The target is L-rhamnose mutarotase from Victivallis.

Target sequence: MRNAFLLKLRPGCAEEYRRRHAAIWPDMLRALRNAGVADYTIWLDSRSGTLFAQRIVAAPERLDALRRDPVFQRWQESMAELLEPDPDGCGPSTVPLEELFHLD

Starting binder sequence: GSSRNPDDPNKAEMLELTASRIAYAQRFLAEVEAAGDTETAATVAQRIEEFKELYDAIDALDEEDASFDDEFDALMDAVLNRMGPMFF

The predicted pose of the binder on its target:
């Protein structure tokens, strides 16, 4: 199943965001693969700072369990400073997207 | 009682995670207050207090108590459910 969402970069954080993903921790890559994440692509609209993320989710329950993985927790917390907060105060803003069309 | 999953975070790791979110939210609160957005500031301040209460509850747990696993699992879920959607 394809899954997509939006994030928003804080001003001036695009290069650091790219750099950190280029140097993504081997343990974090392993955690993502074990959770069934595939074809994960993150796109940036550099004018707005909007990030568009799309991935294949082969195992939704395993992906949900990633929330409890300490490696994932450390990765999320390290990346949070680069992202615009959600006004609800719980963390960075994340907007899920609805798939309207797909062609193989 | 639940058996503790060895892949789950331990008490120290959950305290660290909760403290990290408090710090993140405190930085956001300062920005919102500086901007004069009193409604957002009140919302963020309430979330900070909720995370602080969870931090204190987890910190108070005695790992030697027979009830630790069940109480810790419930508090861990309460923190994780308040953290919003995953991002990476």
């Amino acid at each position: 199943m394809r899954n997509a969402f939006l994030l928003k970069l804080r001003p001036g954080c695009a290069e650091e965001y790219r750099r950190r993903h280029a140097a993504i921790w081997p343990d974090m890559l392993r955690a993502l693969r074990n959770a069934g994440v595939a074809d994960y692509t993150i796109w940036l609209d550099s004018r707005s700072g909007t990030l568009f993320a799309q991935r294949i989710v082969a195992a939704p329950e395993r992906l949900d369990a990633l929330r409890r993985d300490p490696v994932f927790q450390r990765w999320q917390e390290s990346m949070a400073e680069l992202l615009e907060p959600d006004p609800d105060g719980c963390g960075p803003s994340t907007v899920p997207l609805e798939e309207l069309f797909h062609l193989d | 009682g639940s058996s503790r999953n060895p892949d789950d975070p331990n008490k120290a790791e959950m305290l660290e995670l909760t403290a990290s979110r408090i710090a993140y939210a405190q930085r956001f609160l300062a920005e919102v207050e500086a901007a004069g957005d009193t409604e957002t500031a009140a919302t963020v301040a309430q979330r900070i207090e909720e995370f602080k209460e969870l931090y204190d509850a987890i910190d108070a747990l005695d790992e030697e108590d027979a009830s630790f696993d069940d109480e810790f699992d419930a508090l861990m879920d309460a923190v994780l459910n308040r953290m919003g959607p995953m991002f990476f």

All structures and binding changes here are computed predictions, not measurements.

Would you expect R82E, in the binder's third helix, to help it engage the target?

Result: No, it should hinder engagement, so the starting binder remains the template, the design each mutant is built on and compared with. R82 only grazes target C90, and glutamate finds no lasting partner. The cost may be indirect, since binder R21 loses its salt bridge to target E77 and binder Y24 its hydrogen bond to the target backbone.

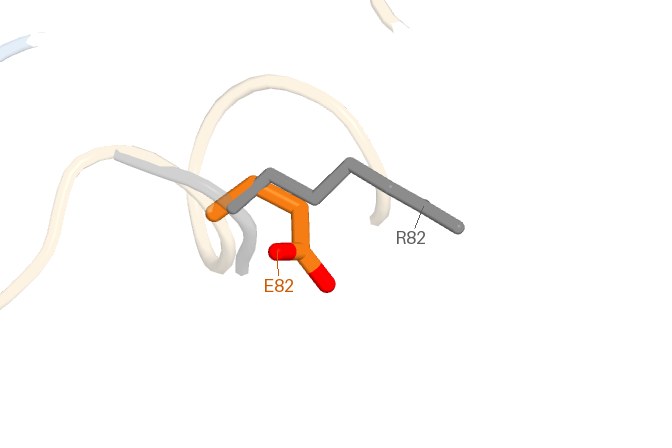
R82E, with the old side chain gray and the new one orange; target residues, blue in the close-ups, are too distant to appear here. Throughout, dashed lines are the polar contacts of just the one model drawn; the text counts only contacts that most of the models share.

Would N81D, also in the third helix, outcompete the template?

Result: Plausibly not; they look evenly matched in prediction. Aspartate turns a glancing contact with target R67 into a salt bridge, but an exposed charge pair may barely repay the cost of shedding water. The template stays.

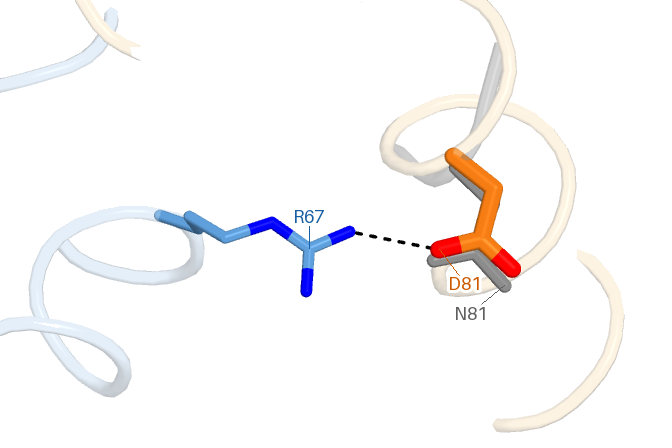
N81D beside target R67.

Is F87L, in the binder's tail, predicted to strengthen or weaken binding?

Result: It is predicted to weaken it. Phenylalanine nestles among target L7, Q76, M79, A80, L83 and P92. Leucine reaches target T94 but loses M79, A80 and L83, suggesting that it underfills this largely hydrophobic pocket.

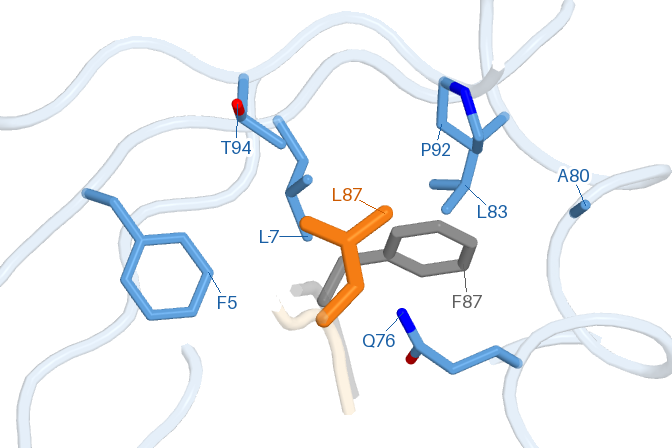
F87L among target F5, L7, Q76, A80, L83, P92 and T94.

Does S20Y, in the first helix, strengthen or weaken the modelled complex?

Result: It weakens it. Serine hydrogen-bonds to target E77, whereas tyrosine bonds to that residue's backbone. Its bulk may disturb its neighbours, as binder R21 loses its bridge to E77 and binder Y24 its bond to target L83.

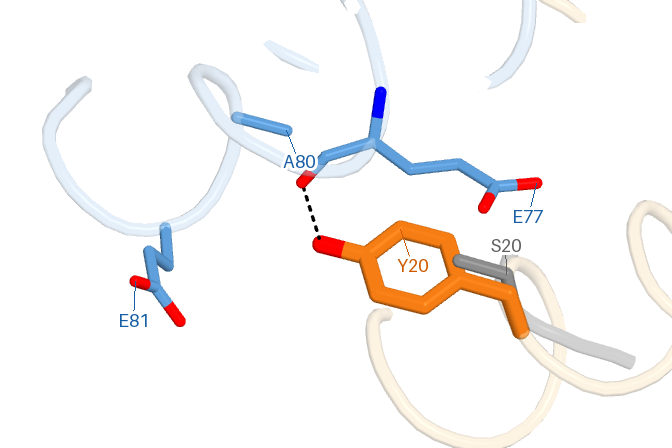
S20Y near target E77, A80 and E81.

Does the mutant combining Y24V, N81E and G84D retain less affinity than the template?

Result: Yes, it is predicted to retain far less, and the binder shifts position. In the first helix, Y24 lies against target A80, P85, G91 and P92 and hydrogen-bonds to the backbone of L83; valine touches only E77. Binder E81 merely brushes target R67, while binder D84, in the tail, gains a hydrogen bond to target T94. Losing the ring is a likely cause, though it is not tested alone.

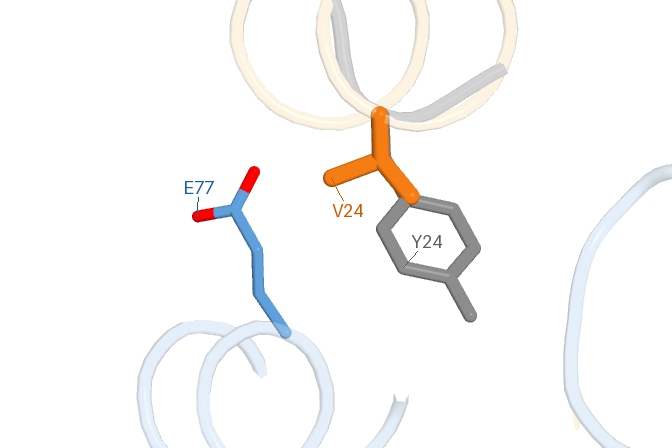
Y24V beside target E77, with the old binder laid onto the new pose.

Would the binder bind better or worse after L17E, F28M and R82K?

Result: Worse, the prediction suggests. In the first helix, L17 rests against target Q73 and E77, so glutamate here brings negative charges together. Methionine at binder position 28 keeps target P85 and P87 but loses D86, and binder K82 stays marginal. Repulsion is a plausible contributor, but the substitutions cannot be separated.

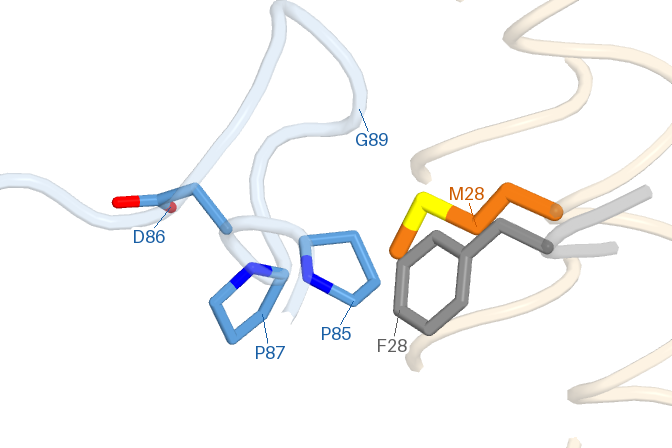
F28M near target P85, D86, P87 and G89.

Would you expect E13M, Y24S and D77W together to help engagement?

Result: No, they should hinder it. Binder M13 keeps the contact with target P70, but binder S24 trades the tyrosine's broad footprint for a hydrogen bond to target E77. In the third helix, W77 leans on target R67 and R68, replacing a salt bridge to R68, and binder D73 loses its own bridge there. Either the missing ring or the missing charge pairs could matter.

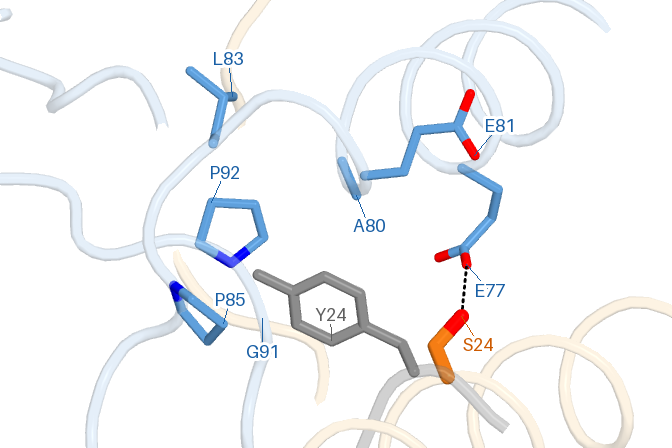
Y24S with target E77, A80, E81, L83, P85, G91 and P92.

Would R21S, in the first helix, outcompete the template?

Result: No, it is predicted to lose. Arginine spans target E77, through a salt bridge, and the backbone of C90, through a hydrogen bond. Serine appears too short for either, and neighbouring binder Y24 loses its hold on target L83 and P92.

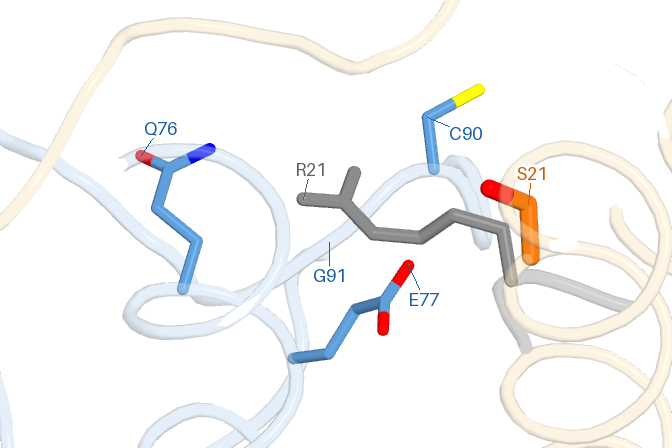
R21S near target Q76, E77, C90 and G91.

Is F28R predicted to strengthen or weaken binding?

Result: It is predicted to weaken it. The binder's phenylalanine covers target P85, D86 and P87, while arginine keeps only P85 and brings a positive charge near target R10. A neutral ring probably suits this proline-rich loop better.

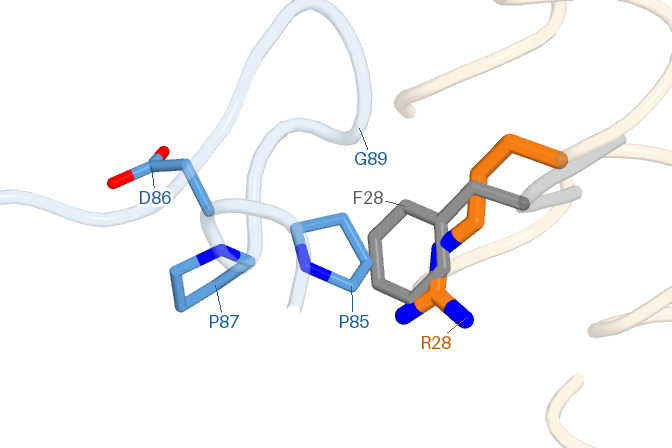
F28R near target P85, D86, P87 and G89.

Do R21L, D77T and F87L together strengthen or weaken the modelled complex?

Result: They weaken it greatly. Binder L21 gives up the polar links to target E77 and C90, binder T77 loses the salt bridge to target R68, and binder L87 again misses target M79, A80 and L83. Losses at separate sites probably add up.

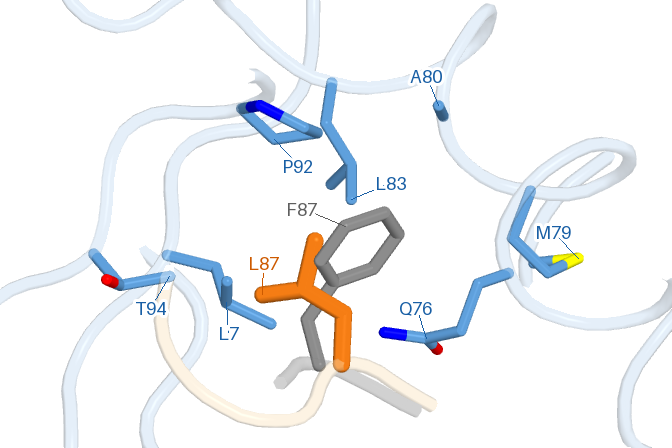
F87L among target L7, Q76, M79, A80, L83, P92 and T94.

Does the mutant with D7N, F28Y and N81D retain less affinity than the template?

Result: No, it is predicted to retain about the same, and the template stays. Binder position 7 only skims target R68 to P70 with either side chain. Binder Y28 keeps both target prolines, P85 and P87, and exchanges D86 for G89. Binder D81 makes no salt bridge this time, so that pairing looks unreliable.

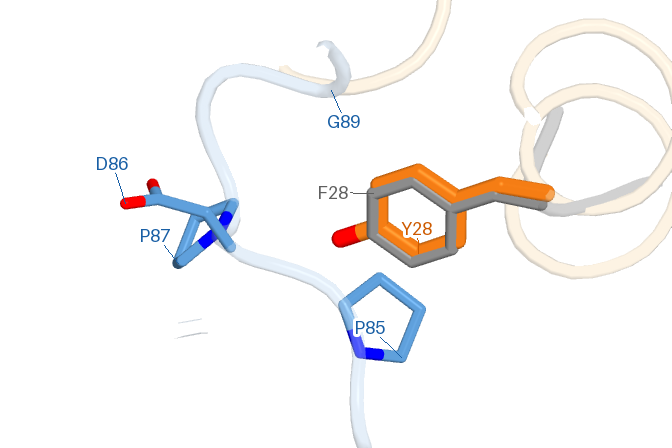
F28Y near target P85, D86, P87 and G89.

Would the binder bind better or worse after F88Y, at its last residue?

Result: Neither; predicted binding is similar. Both rings sit against target L32, Y40 and F72. Tyrosine hydrogen-bonds to target R55 but loses L63, and its backbone bonds to W75 instead of Y40 while keeping H21. The trade seems even, and F88 stays.

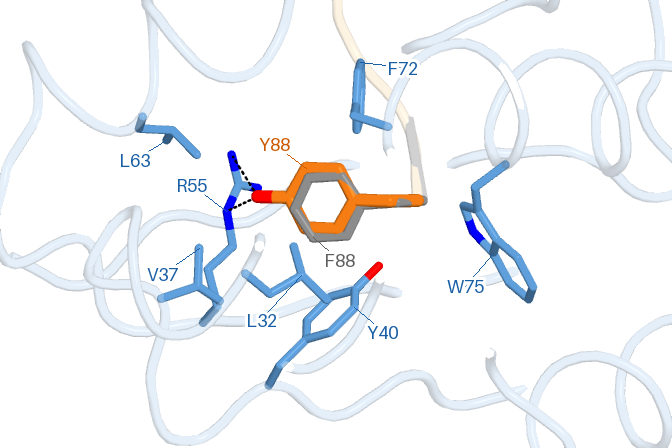
F88Y among target L32, V37, Y40, R55, L63, F72 and W75.

Would you expect L17A, F28Y and P85G together to help engagement?

Result: Yes, they should help, and this mutant becomes the template. Binder A17 exchanges leucine's packing for a backbone hydrogen bond to target E77, binder Y28 holds target P85 and P87, and binder G85 loosens the contact with target T94. Smaller side chains may let the helix and tail settle differently, but the contacts do not explain the gain, and no substitution can claim it alone. Binder S20 and R21 even lose their polar links to E77, so these appear dispensable.

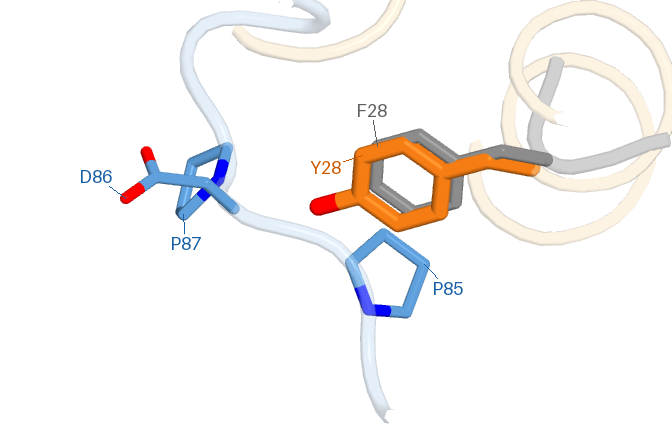
F28Y against target P85, D86 and P87.

Would a mutant with Y28W, Q46A and F87Y outcompete this template?

Result: No, it is predicted to lose. Binder W28 keeps target P85 but not P87, and position 46, in the second helix, has no lasting target contact either way. Binder Y87 gains target T94 and a hydrogen bond to the backbone of Q76, but loses M79. Binder R47 also lets go of target D88 and G89. Either enlarged ring may fit poorly.

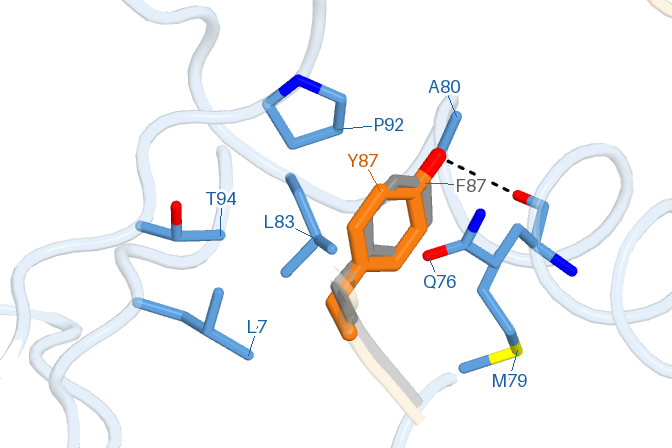
F87Y among target L7, Q76, M79, A80, L83, P92 and T94.

Is P9L, in the binder's opening loop, predicted to strengthen or weaken binding?

Result: It is predicted to strengthen it, and L9 joins the template. Leucine keeps proline's contacts with target R68, P70 and Q73, adds D69, and forms a backbone-to-backbone hydrogen bond with R68. Proline lacks a backbone NH, so supplying one may explain the gain. Binder L80 and N81 also acquire hydrogen bonds to target R67.

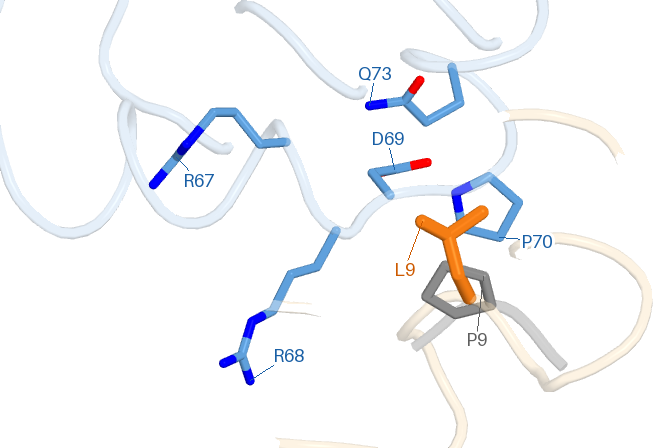
P9L beside target R67, R68, D69, P70 and Q73.

Does R47S, in the second helix, strengthen or weaken the modelled complex?

Result: It does neither, and R47 stays. Serine preserves the hydrogen bond to the backbone of target D88 while giving up G89 and C90, suggesting that arginine's extra reach contributes little.

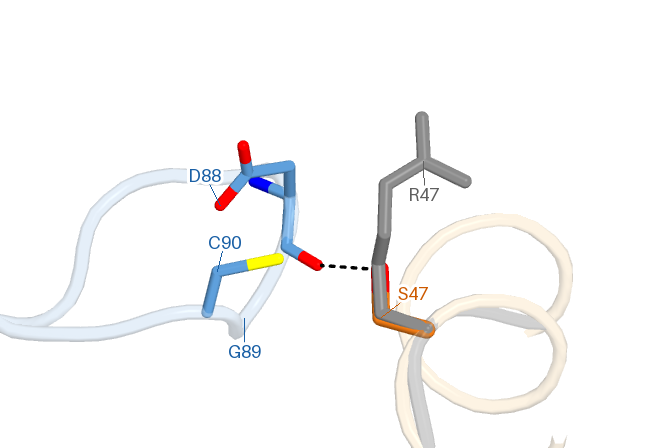
R47S near target D88, G89 and C90.

Does the mutant with Y24A, R27L and Y28L retain less affinity than the template?

Result: Yes, it is predicted to retain less. Binder A24 loses all the tyrosine's contacts, binder L28 keeps only target P85, and position 27 stays out of contact. Removing both rings from the first helix probably leaves the target's loop poorly covered.

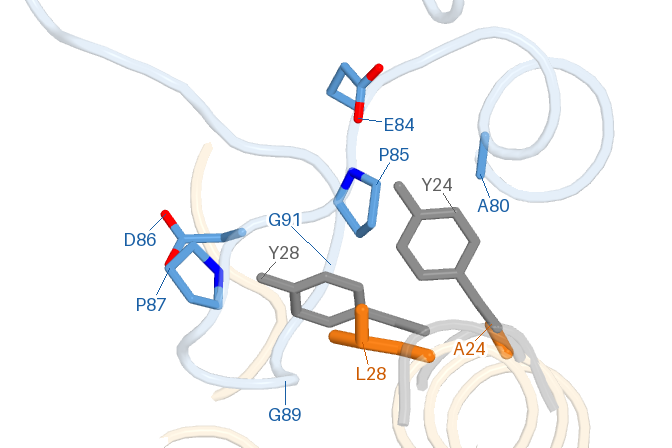
Y24A and Y28L near target A80, E84, P85, D86, P87, G89 and G91.

The best design overall carries P9L, L17A, F28Y and P85G, and is predicted to bind far better than the starting binder.

Final sequence: GSSRNPDDLNKAEMLEATASRIAYAQRYLAEVEAAGDTETAATVAQRIEEFKELYDAIDALDEEDASFDDEFDALMDAVLNRMGGMFF

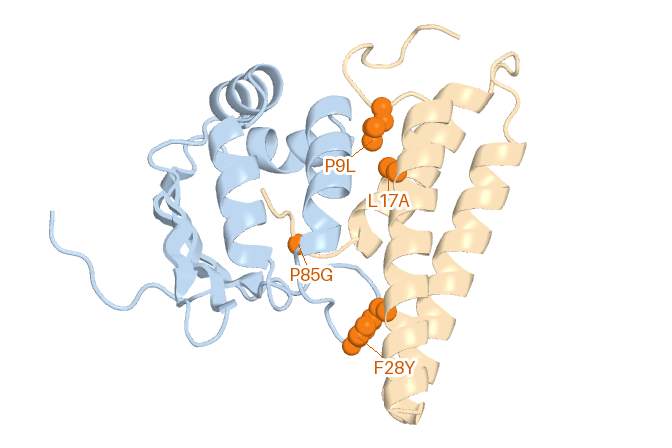
The final complex, with the target pale blue, the binder pale orange and the changed side chains as orange spheres.

For this target, the predictions favor aromatic side chains at two sites. In the binder's tail, phenylalanine at 87 fills the pocket around target L7, M79 and L83, and phenylalanine or tyrosine at 88 meets target L32, Y40 and F72. On the first helix, tyrosine at 24 and phenylalanine or tyrosine at 28 cover the target's loop from P85 to P92, with binder R21 reaching the backbone of target C90.

Around target R68, they favor leucine at binder position 9, with its available backbone NH, and keeping the salt bridges from binder D8, D73 and D77. Alanine at 17 and glycine at 85 are supported only in combination with Y28.

They disfavor leucine at binder position 87, tyrosine at 20, serine at 21, arginine at 28 and glutamate at 82. Every mutant that shrinks Y24, replaces D77 or puts an acid at 17 also fares worse, although each carries other substitutions. An added polar contact at 81 or 88 brings no predicted gain by itself.